User: The target is a DUF4314 domain-containing protein from Bacillales.

Target sequence: MRVAKRISDEFKRKIEERKETFKSGARIVVVETIDDPTPLPKGLEGTVRFVDDIGSIHPIWDNGSTLAALLEDKIKLI

Starting nanobody, numbered sequentially: QVQLQESGGGLVQAGSSLRLACAATGSIFDLDFMGWYRQAPGKQRGMVAIILSDGITSYADSVKGRFTISRDNAKNTVYLQMNSLKPEDTATYYCHAAKVGSSSLRSSNRAYWGQGTQVTVSS

Co-folded model of the target and the binder:
Amino acid sequence: MRVAKRISDEFKRKIEERKETFKSGARIVVVETIDDPTPLPKGLEGTVRFVDDIGSIHPIWDNGSTLAALLEDKIKLI
Amino acid sequence: QVQLQESGGGLVQAGSSLRLACAATGSIFDLDFMGWYRQAPGKQRGMVAIILSDGITSYADSVKGRFTISRDNAKNTVYLQMNSLKPEDTATYYCHAAKVGSSSLRSSNRAYWGQGTQVTVSS
């Protein structure tokens, strides 16, 4: 119970940090290829639309994709 | 369902201007983004200019200062004003739009494309 609460608080903190970092209109880049049936390659740039309540970044990628970047995906600001 | 209809493409000489328009119809009031992408033969489709629902814009480096995206909310239409056209701008130009996606999904099932309009810039 206390371990599960600490893990949940840690995820909430990571989500809040992501929301503060990745504002609407921010330019971002994929740091490591996101392994998906339609992959997002390293170096792909995009524009942030929003970050949701579970920490996924919802961008519009420069190749036209709207695939979300999950909390574990490696994304950085440009 | 959203339909996107492009217009304004054509054949022009280098240095000329063109204005593309993209009208959105259907279930459109929750569109979060509209924009222009282009694809030349043998190349990947790439972002040219986008406008978010809050009015924030972004441009490809190759078109900054020459192209301007704008929106007419009354007509649900976005425009691409293309000045100082170069042969390198020759491509099929596609209108693209997206709705706010569900959280946690990677799916792009709420993204829409127009059929494209050809822009050819001769030297």

The structures and outcomes discussed here are all computational predictions and may not reflect real binding.

The binder's Ser103, in CDR3, rests against target Asp52. Does Ser103 to Arg sacrifice binding strength?

Reply: No, predicted strength is about the same, so the starting design stays. Arginine could in principle pair with aspartate, but this one finds no lasting partner on the target.

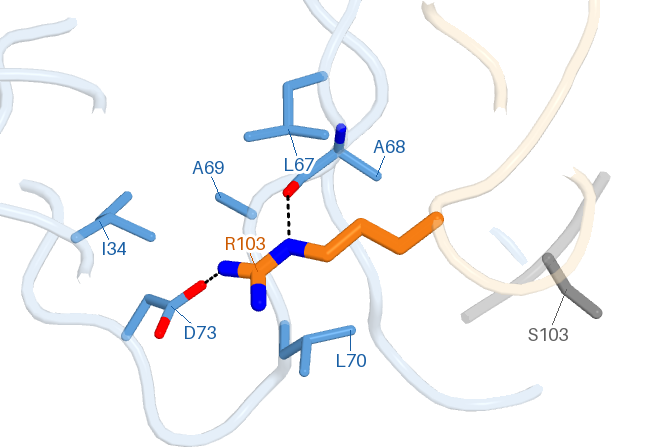
Ser103 to Arg near target Leu67, Ala68, Leu70 and Asp73, with the old side chain gray, the new one orange and the target blue. The close-ups each come from a single predicted structure, whose polar contacts are dashed; a bond that most other predictions lack is treated as absent in the text.

User: Binder Ser58, in CDR2, grazes target Arg27 and Thr47. I only have budget for variants that improve binding. Does Ser58 to Asp qualify?

Reply: It doesn't; predicted binding goes down, and no reliable pose emerges. Despite the nearby arginine, this spot may be unsuited to a negative charge.

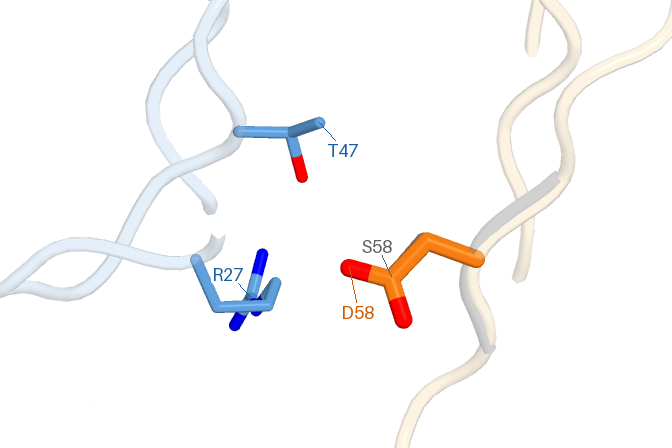
Ser58 to Asp beside target Arg27 and Thr47.

User: Also in CDR2, binder Asp54 hydrogen-bonds to target Ser24. Could Asp54 to Ser, together with Ser58 to Thr, cost the binder some of its grip?

Reply: No, the modelled grip tightens greatly, making this the best design so far. Ser54 gives up the hydrogen bond, Thr58 packs against target Arg27, and binder Tyr37 gains contact with target Ile60. Threonine's extra methyl group or the removal of a charge may help, but neither substitution can be credited alone.

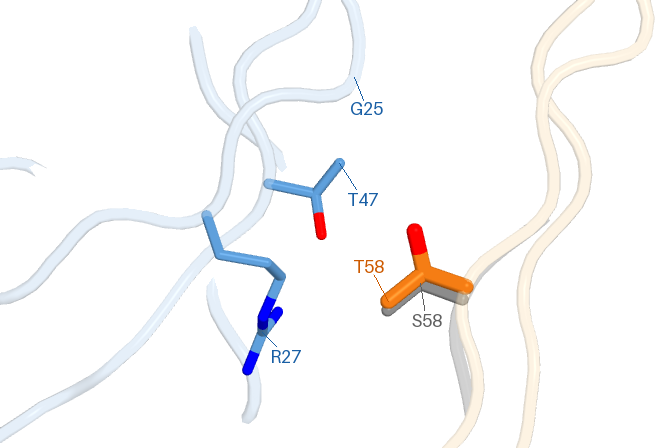
Ser58 to Thr beside target Gly25, Arg27 and Thr47.

User: Binder Val100, in CDR3, lies against target Phe50. What's the verdict on Val100 to Pro?

Reply: Favourable: predicted binding improves, and the proline is carried forward. It still meets Phe50, while binder Arg106 gains contact with target Ile34 and binder Asp32 packs less against target Arg49. Proline may stiffen the loop in a useful shape while still offering the aromatic ring a nonpolar surface.

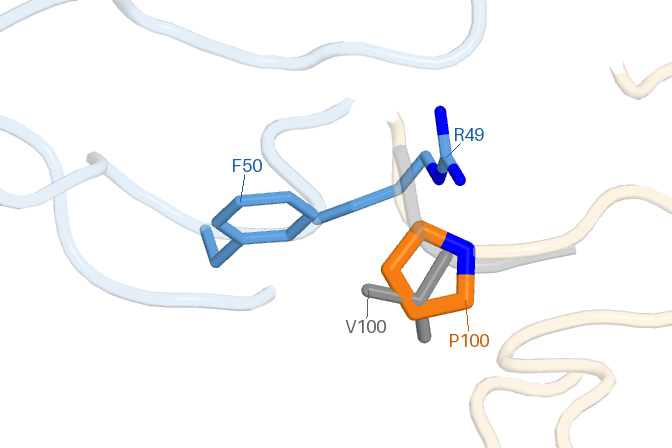
Val100 to Pro beside target Arg49 and Phe50.

User: Binder Thr58 now sits lightly against target Gly25, Arg27 and Thr47. Does Thr58 to Asp confer improved recognition?

Reply: No, predicted recognition worsens sharply, with no dependable pose. Aspartate has now done poorly here in two backgrounds, perhaps because its carboxylate sheds water without forming a good salt bridge.

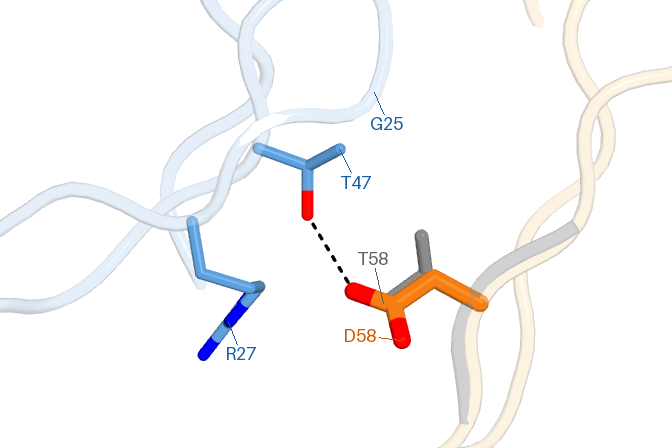
Thr58 to Asp beside target Gly25, Arg27 and Thr47.

User: Binder Leu105, in CDR3, has no consistent contact with the target. Does Leu105 to Gly sacrifice binding strength?

Reply: No, computed strength improves greatly, and this becomes the best design so far. Gly105 only brushes target Ala68 and Leu70, but the rest of the loop changes. Binder Asn109 gains hydrogen bonds to target Arg49 and His58, and binder Ala111 meets target Thr66, while binder Lys99 loses its backbone hydrogen bond to Arg49. Glycine's small size and backbone freedom probably let CDR3 settle more closely.

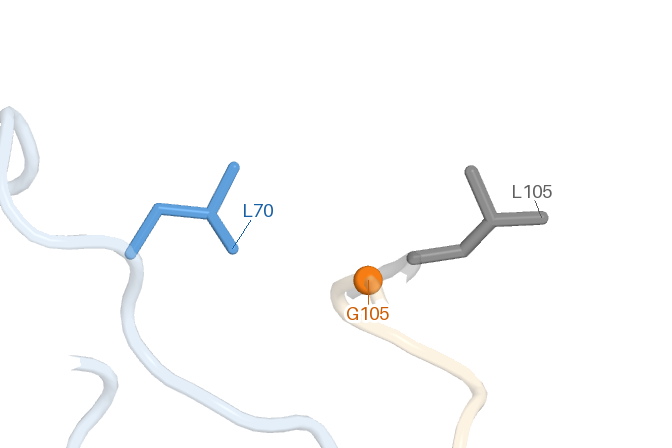
Leu105 to Gly beside target Leu70.

User: Binder Phe33, in CDR1, packs against target Arg49 and Ile60, and Ala111 against Thr66. On my budget, does Phe33 to Gly with Ala111 to Val qualify?

Reply: It doesn't; predicted binding drops steeply. Val111 still meets Thr66, but Gly33 hardly reaches Ile60, and neighbouring contacts reshuffle. Removing the ring plausibly leaves a hollow, though the valine may share the blame.

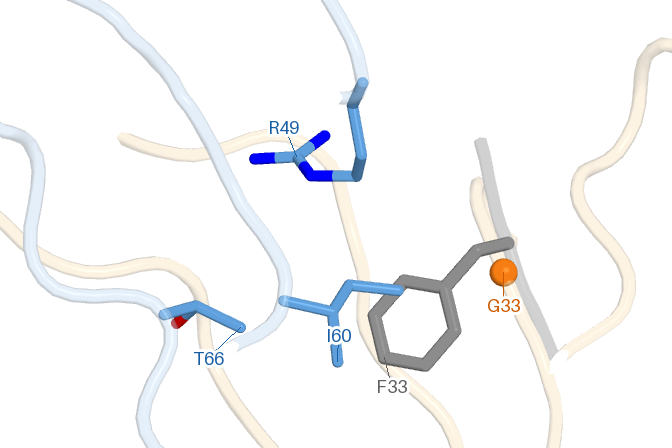
Phe33 to Gly beside target Arg49, Ile60 and Thr66.

User: Binder Asn109 hydrogen-bonds to target Arg49, His58 and the backbone of Thr66. Could Asn109 to Glu cost some grip?

Reply: Yes, the modelled grip loosens. Glu109 forms a salt bridge with Arg49 and still bonds to His58, but the Thr66 hydrogen bond disappears, as does binder Ala111's packing there. Asparagine's amide can donate a hydrogen bond and a carboxylate cannot, which may outweigh the new charge pair.

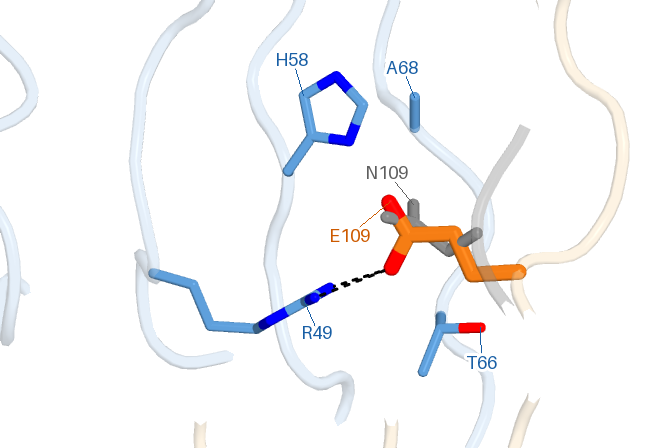
Asn109 to Glu among target Arg49, His58, Thr66 and Ala68.

User: Binder His96, in CDR3, packs against target Gly64 and hydrogen-bonds to its backbone. What's the verdict on His96 to Asn?

Reply: Unfavourable, with weaker predicted binding. Asn96 loses Gly64 and just skims target Ile60, and binder Ala111 again leaves target Thr66. The shorter side chain probably cannot reach as histidine does.

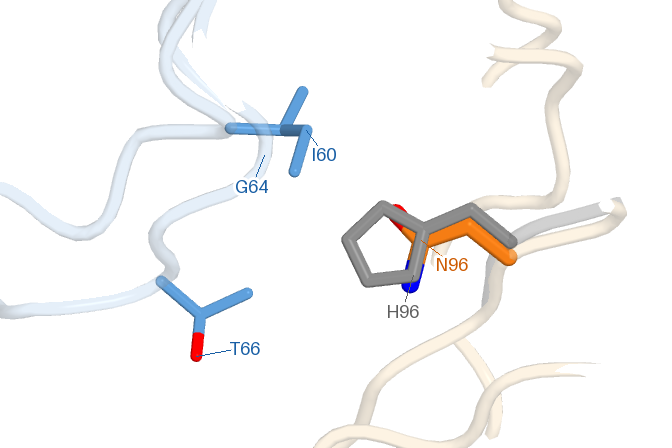
His96 to Asn near target Ile60, Gly64 and Thr66.

User: Binder Pro100 rests on target Phe50. Does Pro100 to Ile confer improved recognition?

Reply: No, recognition is predicted to be much worse. Ile100 makes only glancing contact with target Arg49 and Phe50, and binder Asn109 and Ala111 lose contacts too. Since proline also beats valine, loop shape seems to matter more than hydrophobic bulk.

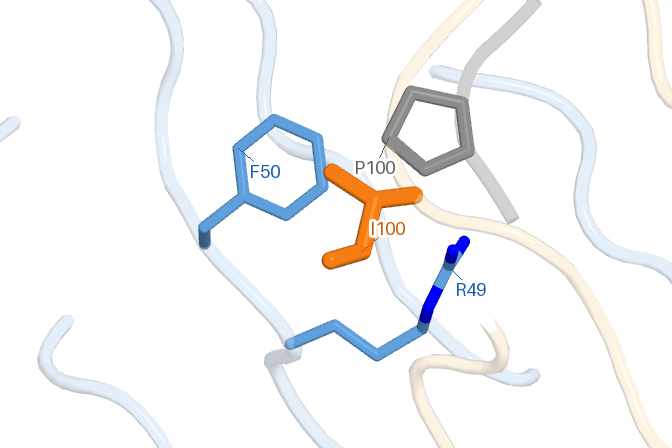
Pro100 to Ile beside target Arg49 and Phe50.

User: Binder Ile56, in CDR2, lies against target Gly25, and His96 bonds to Gly64. Does Ile56 to Asn with His96 to Leu sacrifice binding strength?

Reply: Yes, much of the predicted strength is sacrificed, and the pose becomes uncertain. Leucine's side chain cannot hydrogen-bond, and asparagine makes a nonpolar contact polar. Either could be responsible.

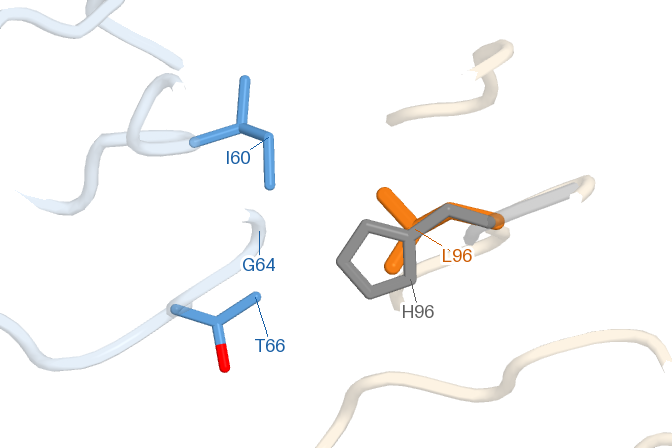
His96 to Leu near target Ile60, Gly64 and Thr66.

User: Back to binder Phe33, which covers target Arg49 and Ile60. Does Phe33 to Glu earn a place in my budget?

Reply: It doesn't; expected binding falls sharply, with no convincing pose. Glutamate might pair with Arg49, but it is probably a poor replacement for a broad ring against hydrophobic Ile60.

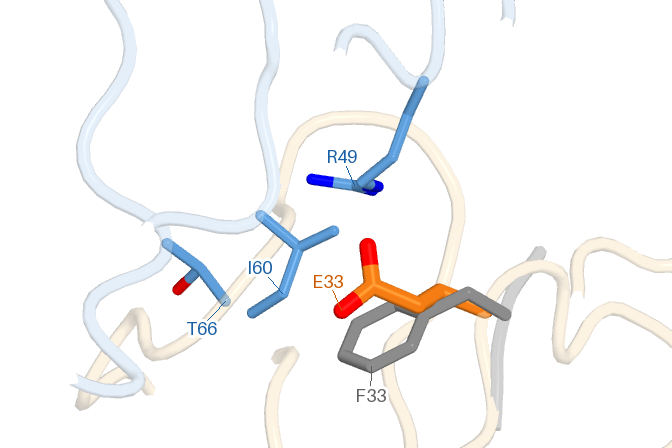
Phe33 to Glu near target Arg49, Ile60 and Thr66.

User: Could Phe33 to Leu with Ala111 to Leu, at those same contacts with target Arg49, Ile60 and Thr66, cost some grip?

Reply: Yes, the predicted grip loosens greatly, and no pose is trustworthy. Leucine may lack the flat face needed at position 33, or crowd position 111; this pair cannot separate the two.

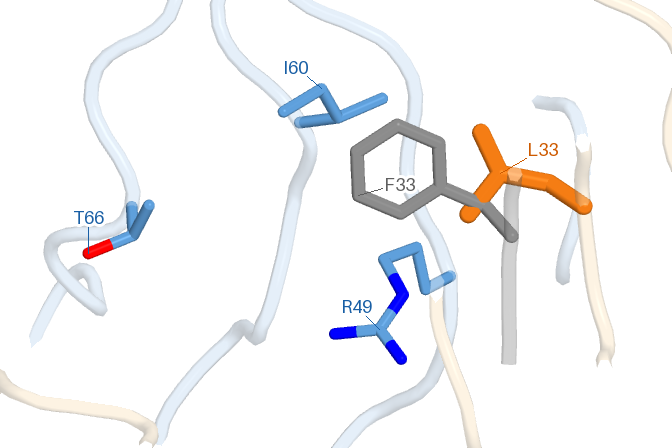
Phe33 to Leu near target Arg49, Ile60 and Thr66.

User: Binder Asp32, in CDR1, forms a salt bridge with target Arg49. What's the verdict on Asp32 to Glu?

Reply: Unfavourable, with much weaker predicted binding. The salt bridge survives, but contacts shift elsewhere: binder Pro100 leaves target Phe50, and binder Arg106 loses its backbone hydrogen bond with target Ala68. The extra methylene may nudge the binder out of register.

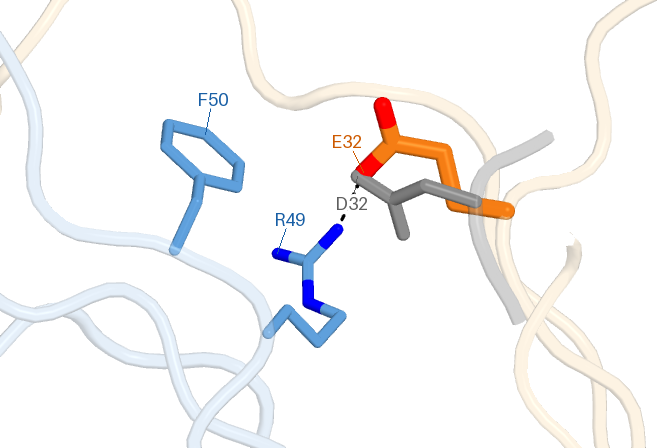
Asp32 to Glu beside target Arg49 and Phe50.

User: Binder Leu52, in CDR2, lightly touches target Ser24, Gly25, Val48 and Arg49. Does Leu52 to Lys confer improved recognition?

Reply: No, computed recognition worsens greatly, leaving no reliable pose. A positive charge close to Arg49 is a plausible cause.

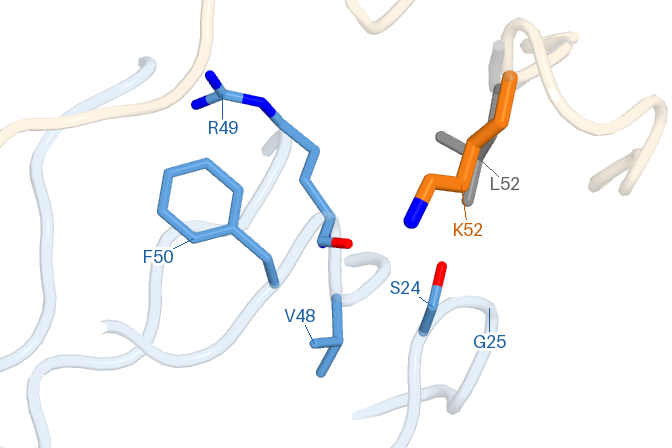
Leu52 to Lys near target Ser24, Gly25, Val48, Arg49 and Phe50.

User: Binder Asp32 and Phe33 both meet target Arg49, and Phe33 also meets Ile60. Does Asp32 to Phe with Phe33 to Glu sacrifice binding strength?

Reply: Yes, predicted strength falls steeply, and the pose is unresolved. Glu33 is already damaging alone, and placing a ring one position earlier does not rescue it.

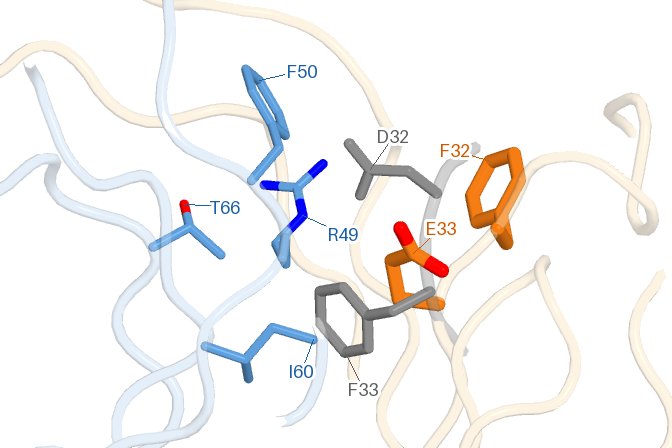
Asp32 to Phe and Phe33 to Glu near target Arg49, Phe50, Ile60 and Thr66.

User: Which design is best overall, and what does this target want?

Reply: The best carries Asp54 to Ser, Ser58 to Thr, Val100 to Pro and Leu105 to Gly. It has a confidently modelled interface and is predicted to bind far better than the start.

Its sequence: QVQLQESGGGLVQAGSSLRLACAATGSIFDLDFMGWYRQAPGKQRGMVAIILSSGITTYADSVKGRFTISRDNAKNTVYLQMNSLKPEDTATYYCHAAKPGSSSGRSSNRAYWGQGTQVTVSS

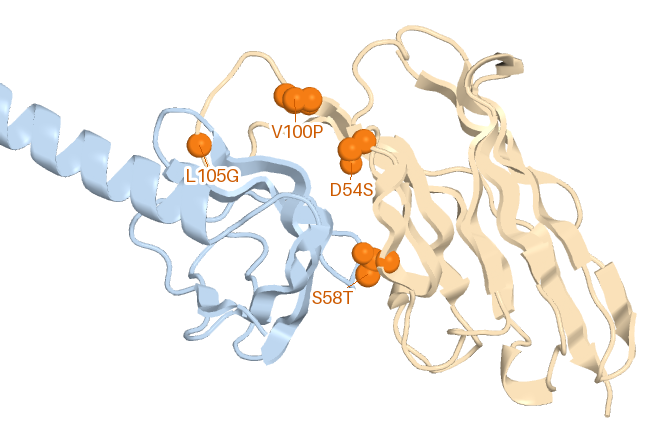
The final complex, with the target pale blue, the binder pale orange and the substituted side chains as orange spheres.

The predictions favor surrounding target Arg49 with a short acid at binder position 32, an aromatic ring at 33 that also covers target Ile60, and a neutral amide at 109. In CDR3 they favor His96 bonding to target Gly64, Pro100 against target Phe50, and glycine at 105. In CDR2 they favor Ser54 together with Thr58.

Binder Tyr37, Met47 and Trp113 line the target's stretch from Ile60 to Gly64, and binder Arg106 pairs with target Asp73, though none of these is varied here.

The predictions argue against acids at binder positions 33, 58 and 109, lysine at 52, and longer side chains at 32 or 100. An opposite charge nearby is not enough: fit and loop shape appear to matter more.